Biochemist: A proline flanked by two aspartates marks this site on the target, a mannose-6-phosphate isomerase-like protein of the cupin superfamily.

The target reads: MNQNVVSDSADVYPAKFVSKPWGREMIFAEIDDLYVGKVLYVNAGESLSLQLHNEKTETICVVAGRGRLEFGSDPDALEGAAFGPGDVVHLPAGVLHRLSAEENLVVAEVSTAFSGWRDDVVRVDDRYGRSGTTAP

The starting binder, a nanobody, reads: QVQLQESGGGLVQAGGSLRLSCAASGTTLSLYLNGWYRQAPGKEREFVATIAPRGITNYADSVKGRFTISRDNAKNTVYLQMNSLKPEDTAVYYCAVWDSRDGIKRYWGQGTQVTVSS

Here is the predicted structure of the unmutated complex.
């Protein structure tokens, strides 16, 4: 069986939205074994969990708004940086990261679409009670 | 109640090996990030290694290639294999789990002393 399914015709279709406690995400690409494409809409004052991925690698870019990115290998000594329009970060598997919105934040994300990517999150600290789960 | 109990510390000659164990109760280690830290006298506690639920690991540069973190899920126990030990590895070693369900960001064990002599 061919593991890489690519449509051989163009079509226009609506994006998929997933509600999150911090806002919502729009998934516009889910091409198994190739890539995932998302836009994250993070409400001002909200924060994603402190998390890592076991296998997923991803790159994120701020499209609009302003926020802060924390990252590193040591959960007790993370680096931090302001994260605003045009800023890009590449996050390899295993790197801890947490994205927080100071203003309503719009972030583009591309990531690897390996088998099981939908459940590949380890939440180390989560203000919304999702630690130990992969719940949206 | 999350409890972590380290064991396996002791006195060892430089170049030697030790294996530390950390048995957990009140948590399931395989659901959370687990780690080892160490603290030498007069110094701040420093990161040594972590292991994630599906096995990805990270190490401090000072221990890469010499130390290996692993976990036995059936025994709910995380290990630190320490090889090629140096005097500068002398410290109290603490295990940790980032089980934050109760608003506590991570739990520490009581620590086990490792002393590496010349």
């Amino acid at each position: 069986m061919n593991q890489n399914v690519v449509s051989d015709s163009a079509d226009v279709y609506p994006a998929k939205f997933v509600s999150k406690p911090w806002g919502r995400e729009m998934i516009f690409a889910e091409i198994d074994d190739l890539y995932v494409g998302k836009v994250l809409y993070v409400n001002a004052g909200e924060s994603l969990s402190l998390q890592l991925h076991n296998e997923k690698t991803e790159t994120i870019c701020v499209v609009a708004g302003r926020g802060r990115l924390e990252f590193g290998s040591d959960p007790d000594a993370l680096e931090g940086a302001a994260f605003g329009p045009g800023d890009v970060v590449h996050l390899p598997a295993g790197v801890l990261h947490r994205l927080s919105a100071e203003e309503n934040l719009v972030v583009a994300e591309v990531s690897t679409a390996f088998s099981g990517w939908r459940d590949d999150v380890v939440r180390v600290d989560d203000r919304y009670g999702r630690s130990g789960t992969t719940a949206p | 109640q999350v409890q972590l109990q380290e064991s396996g510390g002791g006195l060892v000659q430089a170049g030697g090996s030790l294996r530390l164990s950390c048995a957990a109760s009140g948590t399931t280690l395989s659901l959370y990030l687990n780690g080892w830290y160490r603290q030498a006298p007069g110094k701040e506690r420093e990161f040594v290694a972590t292991i994630a639920p599906r096995g990805i690991t990270n190490y401090a540069d000072s221990v890469k290639g010499r130390f290996t973190i692993s976990r036995d899920n059936a025994k709910n126990t995380v290990y630190l294999q320490m090889n090629s030990l140096k005097p500068e590895d002398t410290a109290v070693y603490y295990c940790a789990v980032w089980d934050s369900r109760d608003g506590i960001k991570r739990y520490w064990g009581q620590g086990t002393q490792v002393t590496v002599s010349s």

Structural biologist: That is target Pro75, numbering sequentially along each chain. All structures and binding changes here are computed, and none is confirmed by measurement.

Biochemist: In the binder's CDR2, Thr50 grazes target Ser73, while Arg54 lies against target Asn54 and makes a backbone hydrogen bond there. How does Thr50→Trp/Arg54→Lys alter recognition?

Structural biologist: Predicted recognition improves, making this mutant the reference for further edits. Trp50 meets target Leu52, Pro75 and Gly94 and hydrogen-bonds to Ser73's backbone, while Lys54 keeps only the packing. The large ring plausibly fills empty space, though neither edit is tested alone.

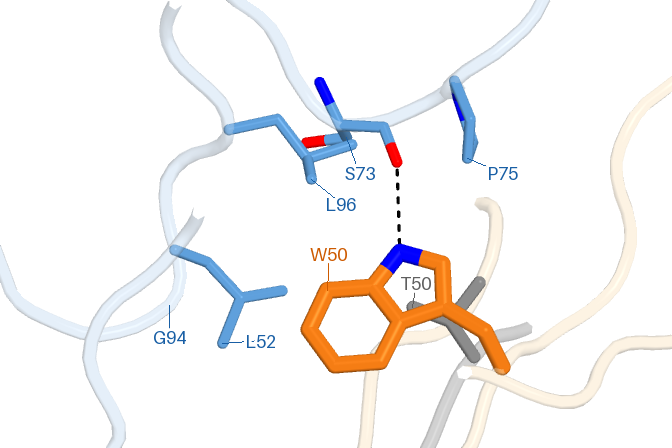
Thr50→Trp beside target Leu52, Ser73, Pro75 and Gly94, with the old side chain gray, the new orange and target residues blue. Throughout, dashed lines are the polar contacts of just the one model drawn; some don't hold up in repeat predictions, and the text doesn't count them.

Biochemist: Leu31 in CDR1 brushes target Gly132, Lys54 rests on target Asn54, and Asn58 in CDR2 skims target Ser73 and Gly94. What would you expect Leu31→Val/Lys54→Gly/Asn58→Gln to do to binding?

Structural biologist: I expect it to strengthen binding, so this becomes the reference. Val31 packs against target Gly132, and Gln58 hydrogen-bonds to target Gly94's backbone. Binder Gly54 and Ile56 form backbone hydrogen bonds with target Asn54, and Ile56 settles against target Ala93 and Gly94. Glycine may help CDR2 seat, but the edits share the credit.

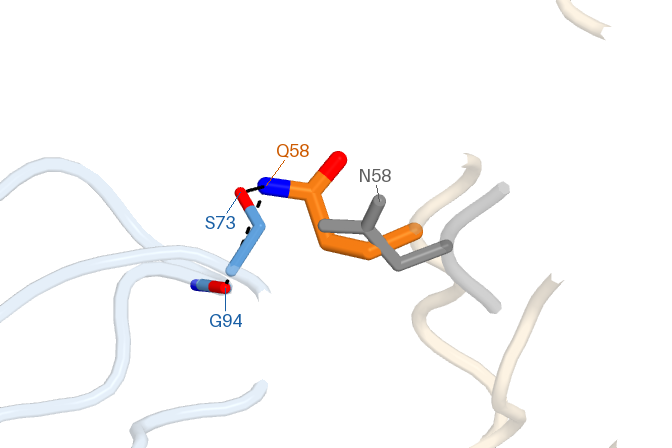
Asn58→Gln beside target Ser73 and Gly94.

Biochemist: Gly54 now has that backbone bond to target Asn54. Does Gly54→Leu leave affinity intact?

Structural biologist: No, predicted affinity drops. Leucine touches target Asn54, but the hydrogen bonds from binder positions 54, 56 and 58 disappear, suggesting that its bulk displaces the loop.

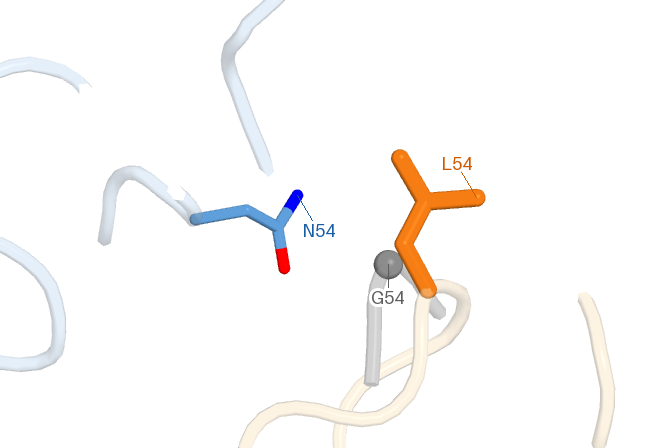
Gly54→Leu beside target Asn54.

Biochemist: Binder Gly55 and Ile56 make backbone bonds with target Asn54. Ile56 also covers target Ala93 and Gly94, and Gln58 bonds to the latter. Can you estimate the effect of Gly55→Ala/Ile56→Asp/Gln58→Met?

Structural biologist: It greatly impairs modelled binding. Ala55 has no lasting contact, Asp56 touches only target Asn54, and Met58 lies against target Ser73. Lost hydrogen bonds and nonpolar packing probably both contribute.

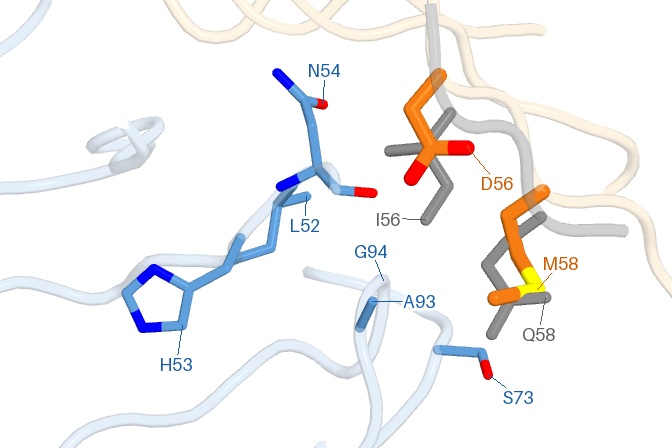
Ile56→Asp/Gln58→Met beside target Asn54, Ser73, Ala93 and Gly94.

Biochemist: Tyr32 in CDR1 rests on target Gly132. What happens with Tyr32→Arg?

Structural biologist: Predicted binding gets weaker. Arg32 finds no stable partner and Gln58 loses its bond, although binder Lys105 gains a salt bridge to target Asp125. A flat ring may cover glycine better than a flexible, charged chain does.

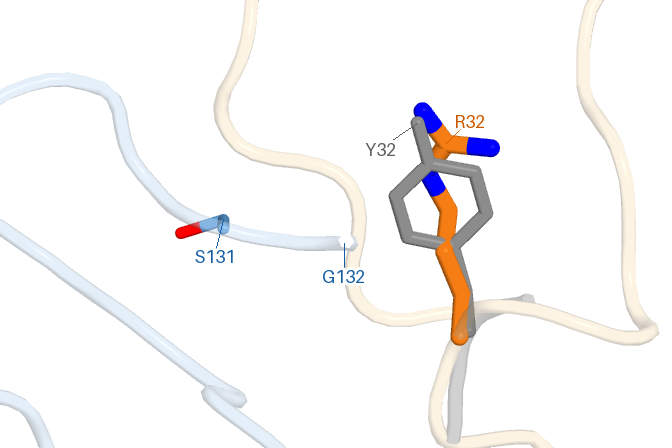
Tyr32→Arg beside target Ser131 and Gly132.

Biochemist: Tyr32 covers target Gly132, Trp50 sits among target Leu52, Pro75, Gly94 and Leu96, and Arg106 in CDR3 forms a salt bridge with target Asp76. How does Tyr32→Thr/Trp50→Asn/Arg106→Tyr alter recognition?

Structural biologist: Computed recognition worsens sharply, and no reliable arrangement of the complex emerges. Removing two interface rings and a charge pair may be responsible, but their shares are unknown.

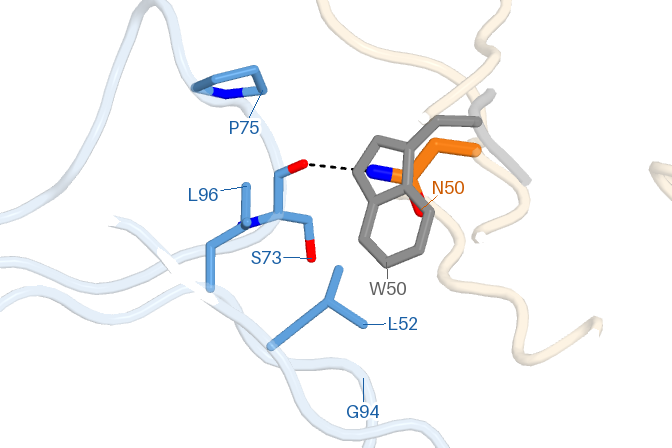
Trp50→Asn beside target Leu52, Pro75, Gly94 and Leu96.

Biochemist: What would you expect from Tyr32→Trp at that contact with target Gly132?

Structural biologist: Probably little; predicted binding is about the same, and the reference keeps tyrosine. Trp32 spans target Ser131 and Gly132, and binder Ser100 gains a bond to target Val124's backbone. Either ring seems sufficient.

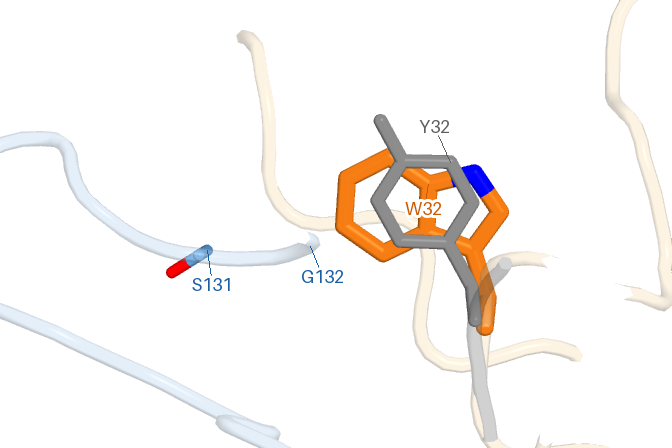
Tyr32→Trp beside target Ser131 and Gly132.

Biochemist: Does Tyr32→Asn, again opposite target Gly132, leave affinity intact?

Structural biologist: No, computed affinity falls. Asn32 scarcely reaches that glycine. As with arginine, Lys105 gains its salt bridge and Gln58 loses its bond. This fits a preference for an aromatic side chain.

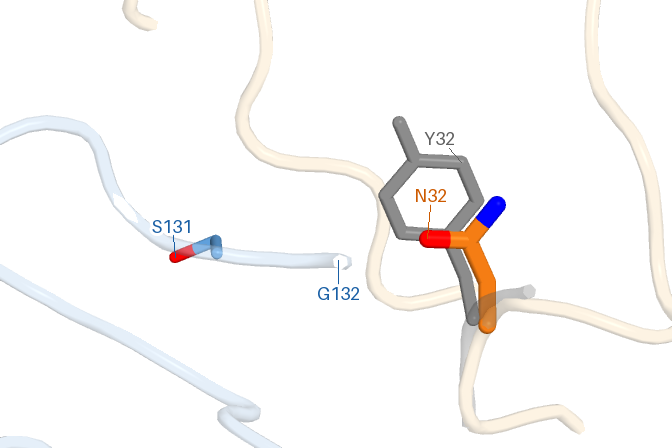
Tyr32→Asn beside target Ser131 and Gly132.

Biochemist: Gly55 bonds to target Asn54 and Gln58 to target Gly94, while Trp98 in CDR3 contacts target Pro75 and Val124. What is your estimate for Gly55→Gln/Gln58→Ser/Trp98→Arg?

Structural biologist: Predicted binding is severely impaired, and the binder's placement is uncertain. Arginine probably suits that nonpolar patch poorly, though the CDR2 edits could also matter.

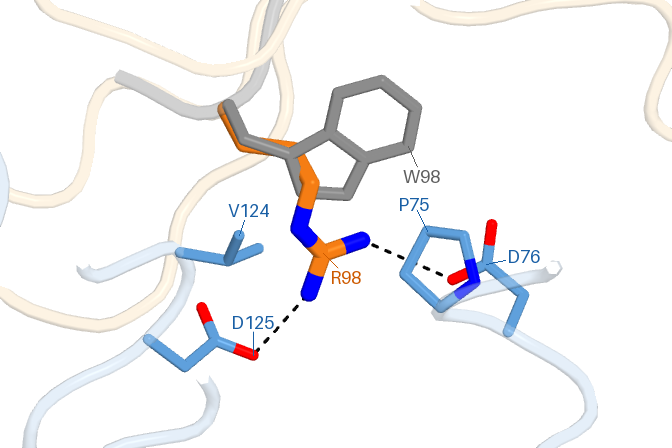
Trp98→Arg beside target Pro75, Asp76, Val124 and Asp125.

Biochemist: Leu33 in CDR1 leans on target Val124. What happens with Leu33→Phe?

Structural biologist: Modelled binding gets much weaker. There is no dependable structure to explain it, but the rigid ring may be too bulky.

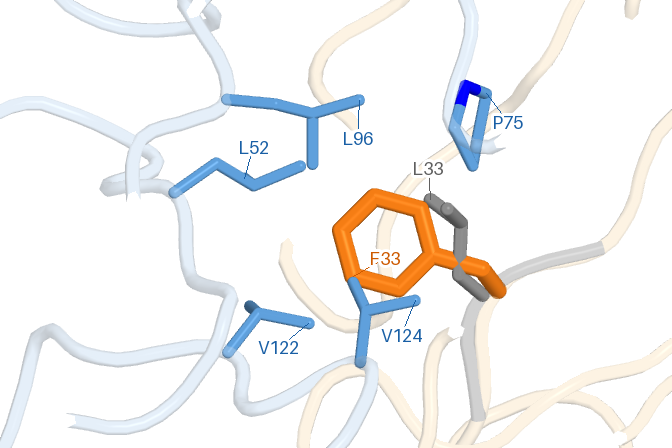
Leu33→Phe laid onto the reference's pose, near target Leu52, Val122 and Val124.

Biochemist: With Leu33 against target Val124 and Gly54 bonded to target Asn54, does Leu33→Ala/Gly54→Met preserve affinity?

Structural biologist: No, predicted affinity drops steeply, again without a trustworthy complex. Alanine may leave a gap, and methionine may disturb CDR2; this mutant cannot separate the two.

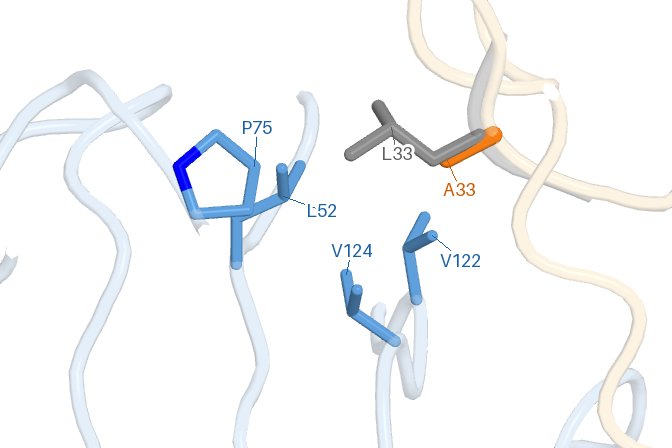
Leu33→Ala laid onto the reference's pose, near target Val122 and Val124.

Biochemist: Pro53 in CDR2 sits against target Val122. How does Pro53→Phe alter recognition?

Structural biologist: Recognition is predicted to worsen greatly, and the new contacts are uncertain. Proline's compact ring may both fit the valine and hold the loop's shape.

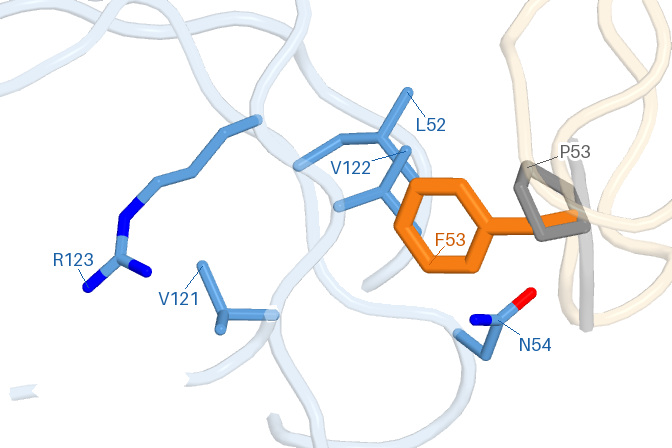
Pro53→Phe laid onto the reference's pose, near target Leu52, Asn54 and Val122.

Biochemist: Tyr32, Gly55 and Arg106 engage target Gly132, Asn54 and Asp76 respectively. What would you expect from Tyr32→Phe/Gly55→Phe/Arg106→Tyr?

Structural biologist: I expect far weaker binding. Phe32 covers target Ser131 and Gly132, Phe55 keeps the backbone bond and adds packing, and Tyr106 hydrogen-bonds to target Asp76. The salt bridge and Gln58's bond vanish, which may explain part of the loss.

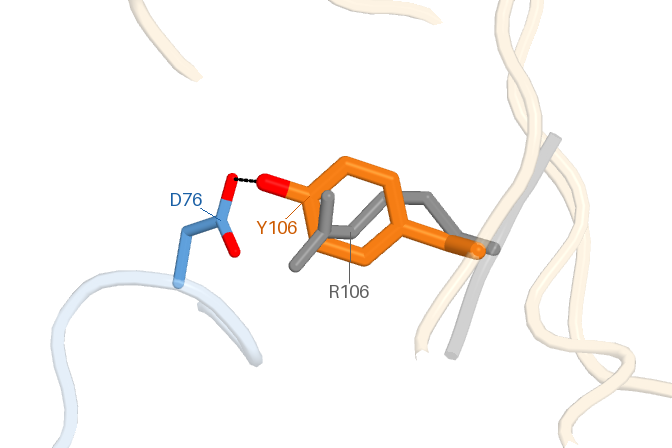
Arg106→Tyr beside target Asp76.

Biochemist: Ser100 in CDR3 hydrogen-bonds to target Ser131. Would you estimate that Ser100→Asp improves, impairs or maintains binding?

Structural biologist: It improves predicted binding and becomes the reference. Asp100 keeps that bond and adds one to target Asp126's backbone, while Tyr32 gains contact with target Ser131. A carboxylate accepts hydrogen bonds well, and these gains apparently outweigh repulsion from nearby target Asp125.

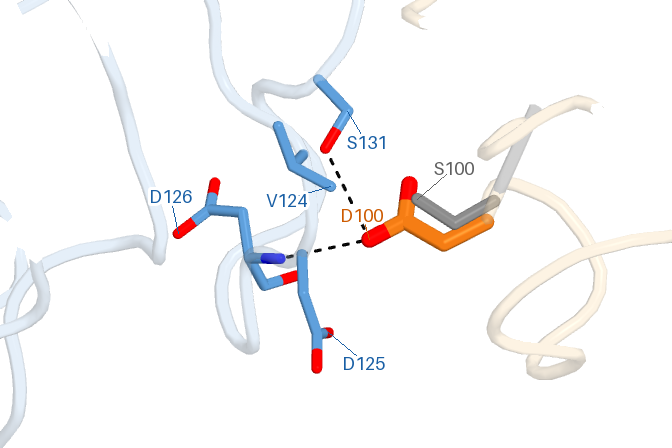
Ser100→Asp beside target Asp125, Asp126 and Ser131.

Biochemist: In this reference, Gly54 only grazes target Asn54. What happens with Gly54→Pro?

Structural biologist: Computed binding gets much weaker. Pro54 meets target Asn54 and binder Ala52 meets target Leu52, but Ile56 leaves target Ala93 and Gly94. Proline's restricted backbone probably reshapes the loop.

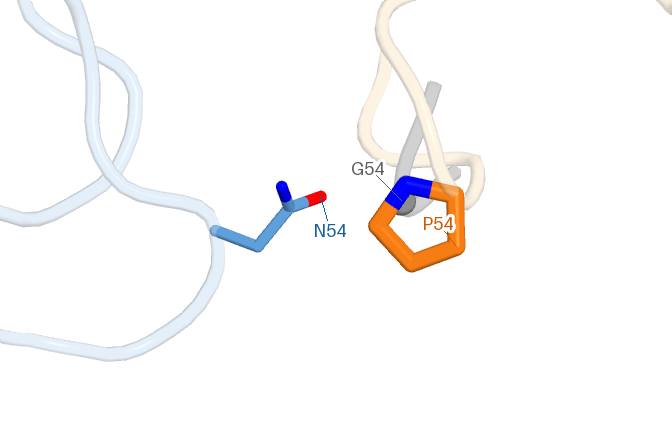
Gly54→Pro beside target Asn54.

Biochemist: Trp50 fills the patch around target Pro75, Gly54 brushes target Asn54, and Asp100 bonds to target Asp126 and Ser131. How does Trp50→Thr/Gly54→Arg/Asp100→Ser alter recognition?

Structural biologist: Predicted recognition worsens greatly with these starting residues restored. Thr50 hardly reaches target Ser73 and Pro75, Ser100 bonds only to target Ser131, and Ile56 loses its backbone bond. Gains elsewhere, including Arg54's bond to target Asn54 and salt bridge to target Asp120, apparently cannot compensate.

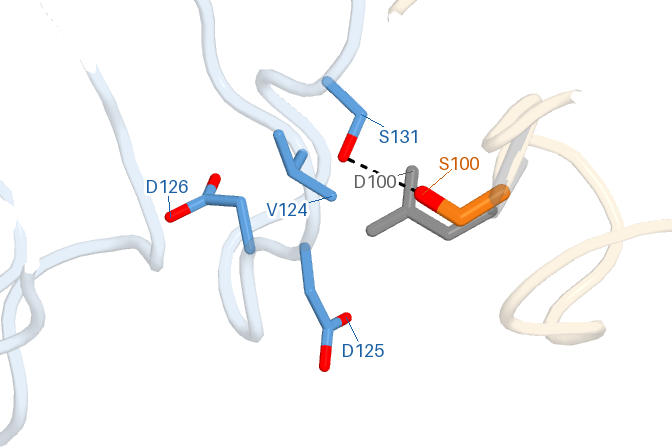
Asp100→Ser beside target Asp125, Asp126 and Ser131.

Biochemist: With Asp100 present and Gly54 just skimming target Asn54, what would you expect from Gly54→Leu?

Structural biologist: A large predicted loss this time. Leucine again touches target Asn54 while Ile56 loses its bond there, and framework Tyr37 trades packing against target Asp74 for a bond to target Asp76. Bulk here again seems to unsettle CDR2.

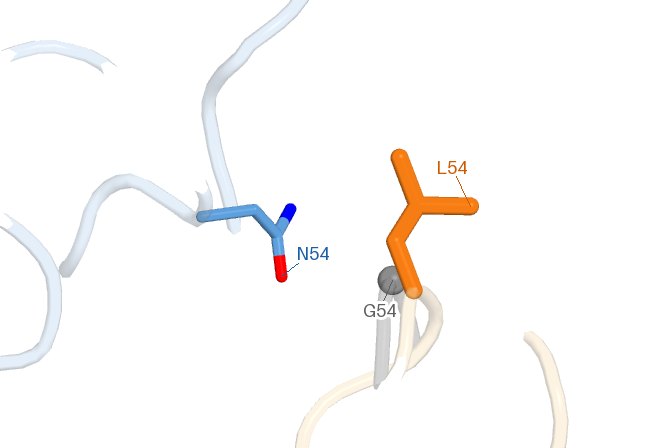
Gly54→Leu beside target Asn54.

Biochemist: Which design comes out best overall?

Structural biologist: The one carrying Leu31→Val/Thr50→Trp/Arg54→Gly/Asn58→Gln/Ser100→Asp. It is predicted to bind far better than the start, with a confidently modelled interface.

Its sequence is: QVQLQESGGGLVQAGGSLRLSCAASGTTLSVYLNGWYRQAPGKEREFVAWIAPGGITQYADSVKGRFTISRDNAKNTVYLQMNSLKPEDTAVYYCAVWDDRDGIKRYWGQGTQVTVSS

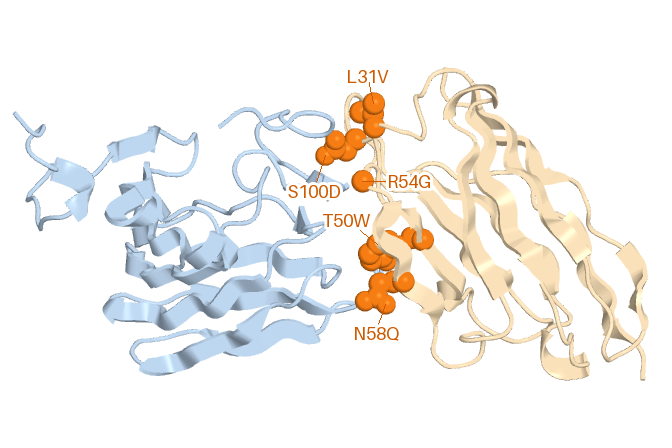
The final complex, with the target pale blue, the binder pale orange and side chains that differ from the start as orange spheres.

Biochemist: So what does this target want from a binder?

Structural biologist: The predictions favor a nonpolar centre, with binder Trp50, Trp98, Leu33 and Pro53 covering target Leu52, Pro75, Val122 and Val124. Framework Tyr37 and Phe47, never varied, flank it at target Asp74. In CDR2 they favor glycines at 54 and 55, nonpolar Ile56 and hydrogen-bonding Gln58. Around the edge they favor an aromatic at binder position 32, aspartate at 100 to reach the target's backbone, and arginine at 106 opposite target Asp76. The evidence for positions 50, 55, 56, 58, 98 and 106 comes only from combined edits.

They argue against leucine or proline at binder position 54, phenylalanine at 33 or 53, and arginine or asparagine at 32. Above all, they disfavor gaining a local contact at the cost of CDR2's fit against target Asn54 and Gly94.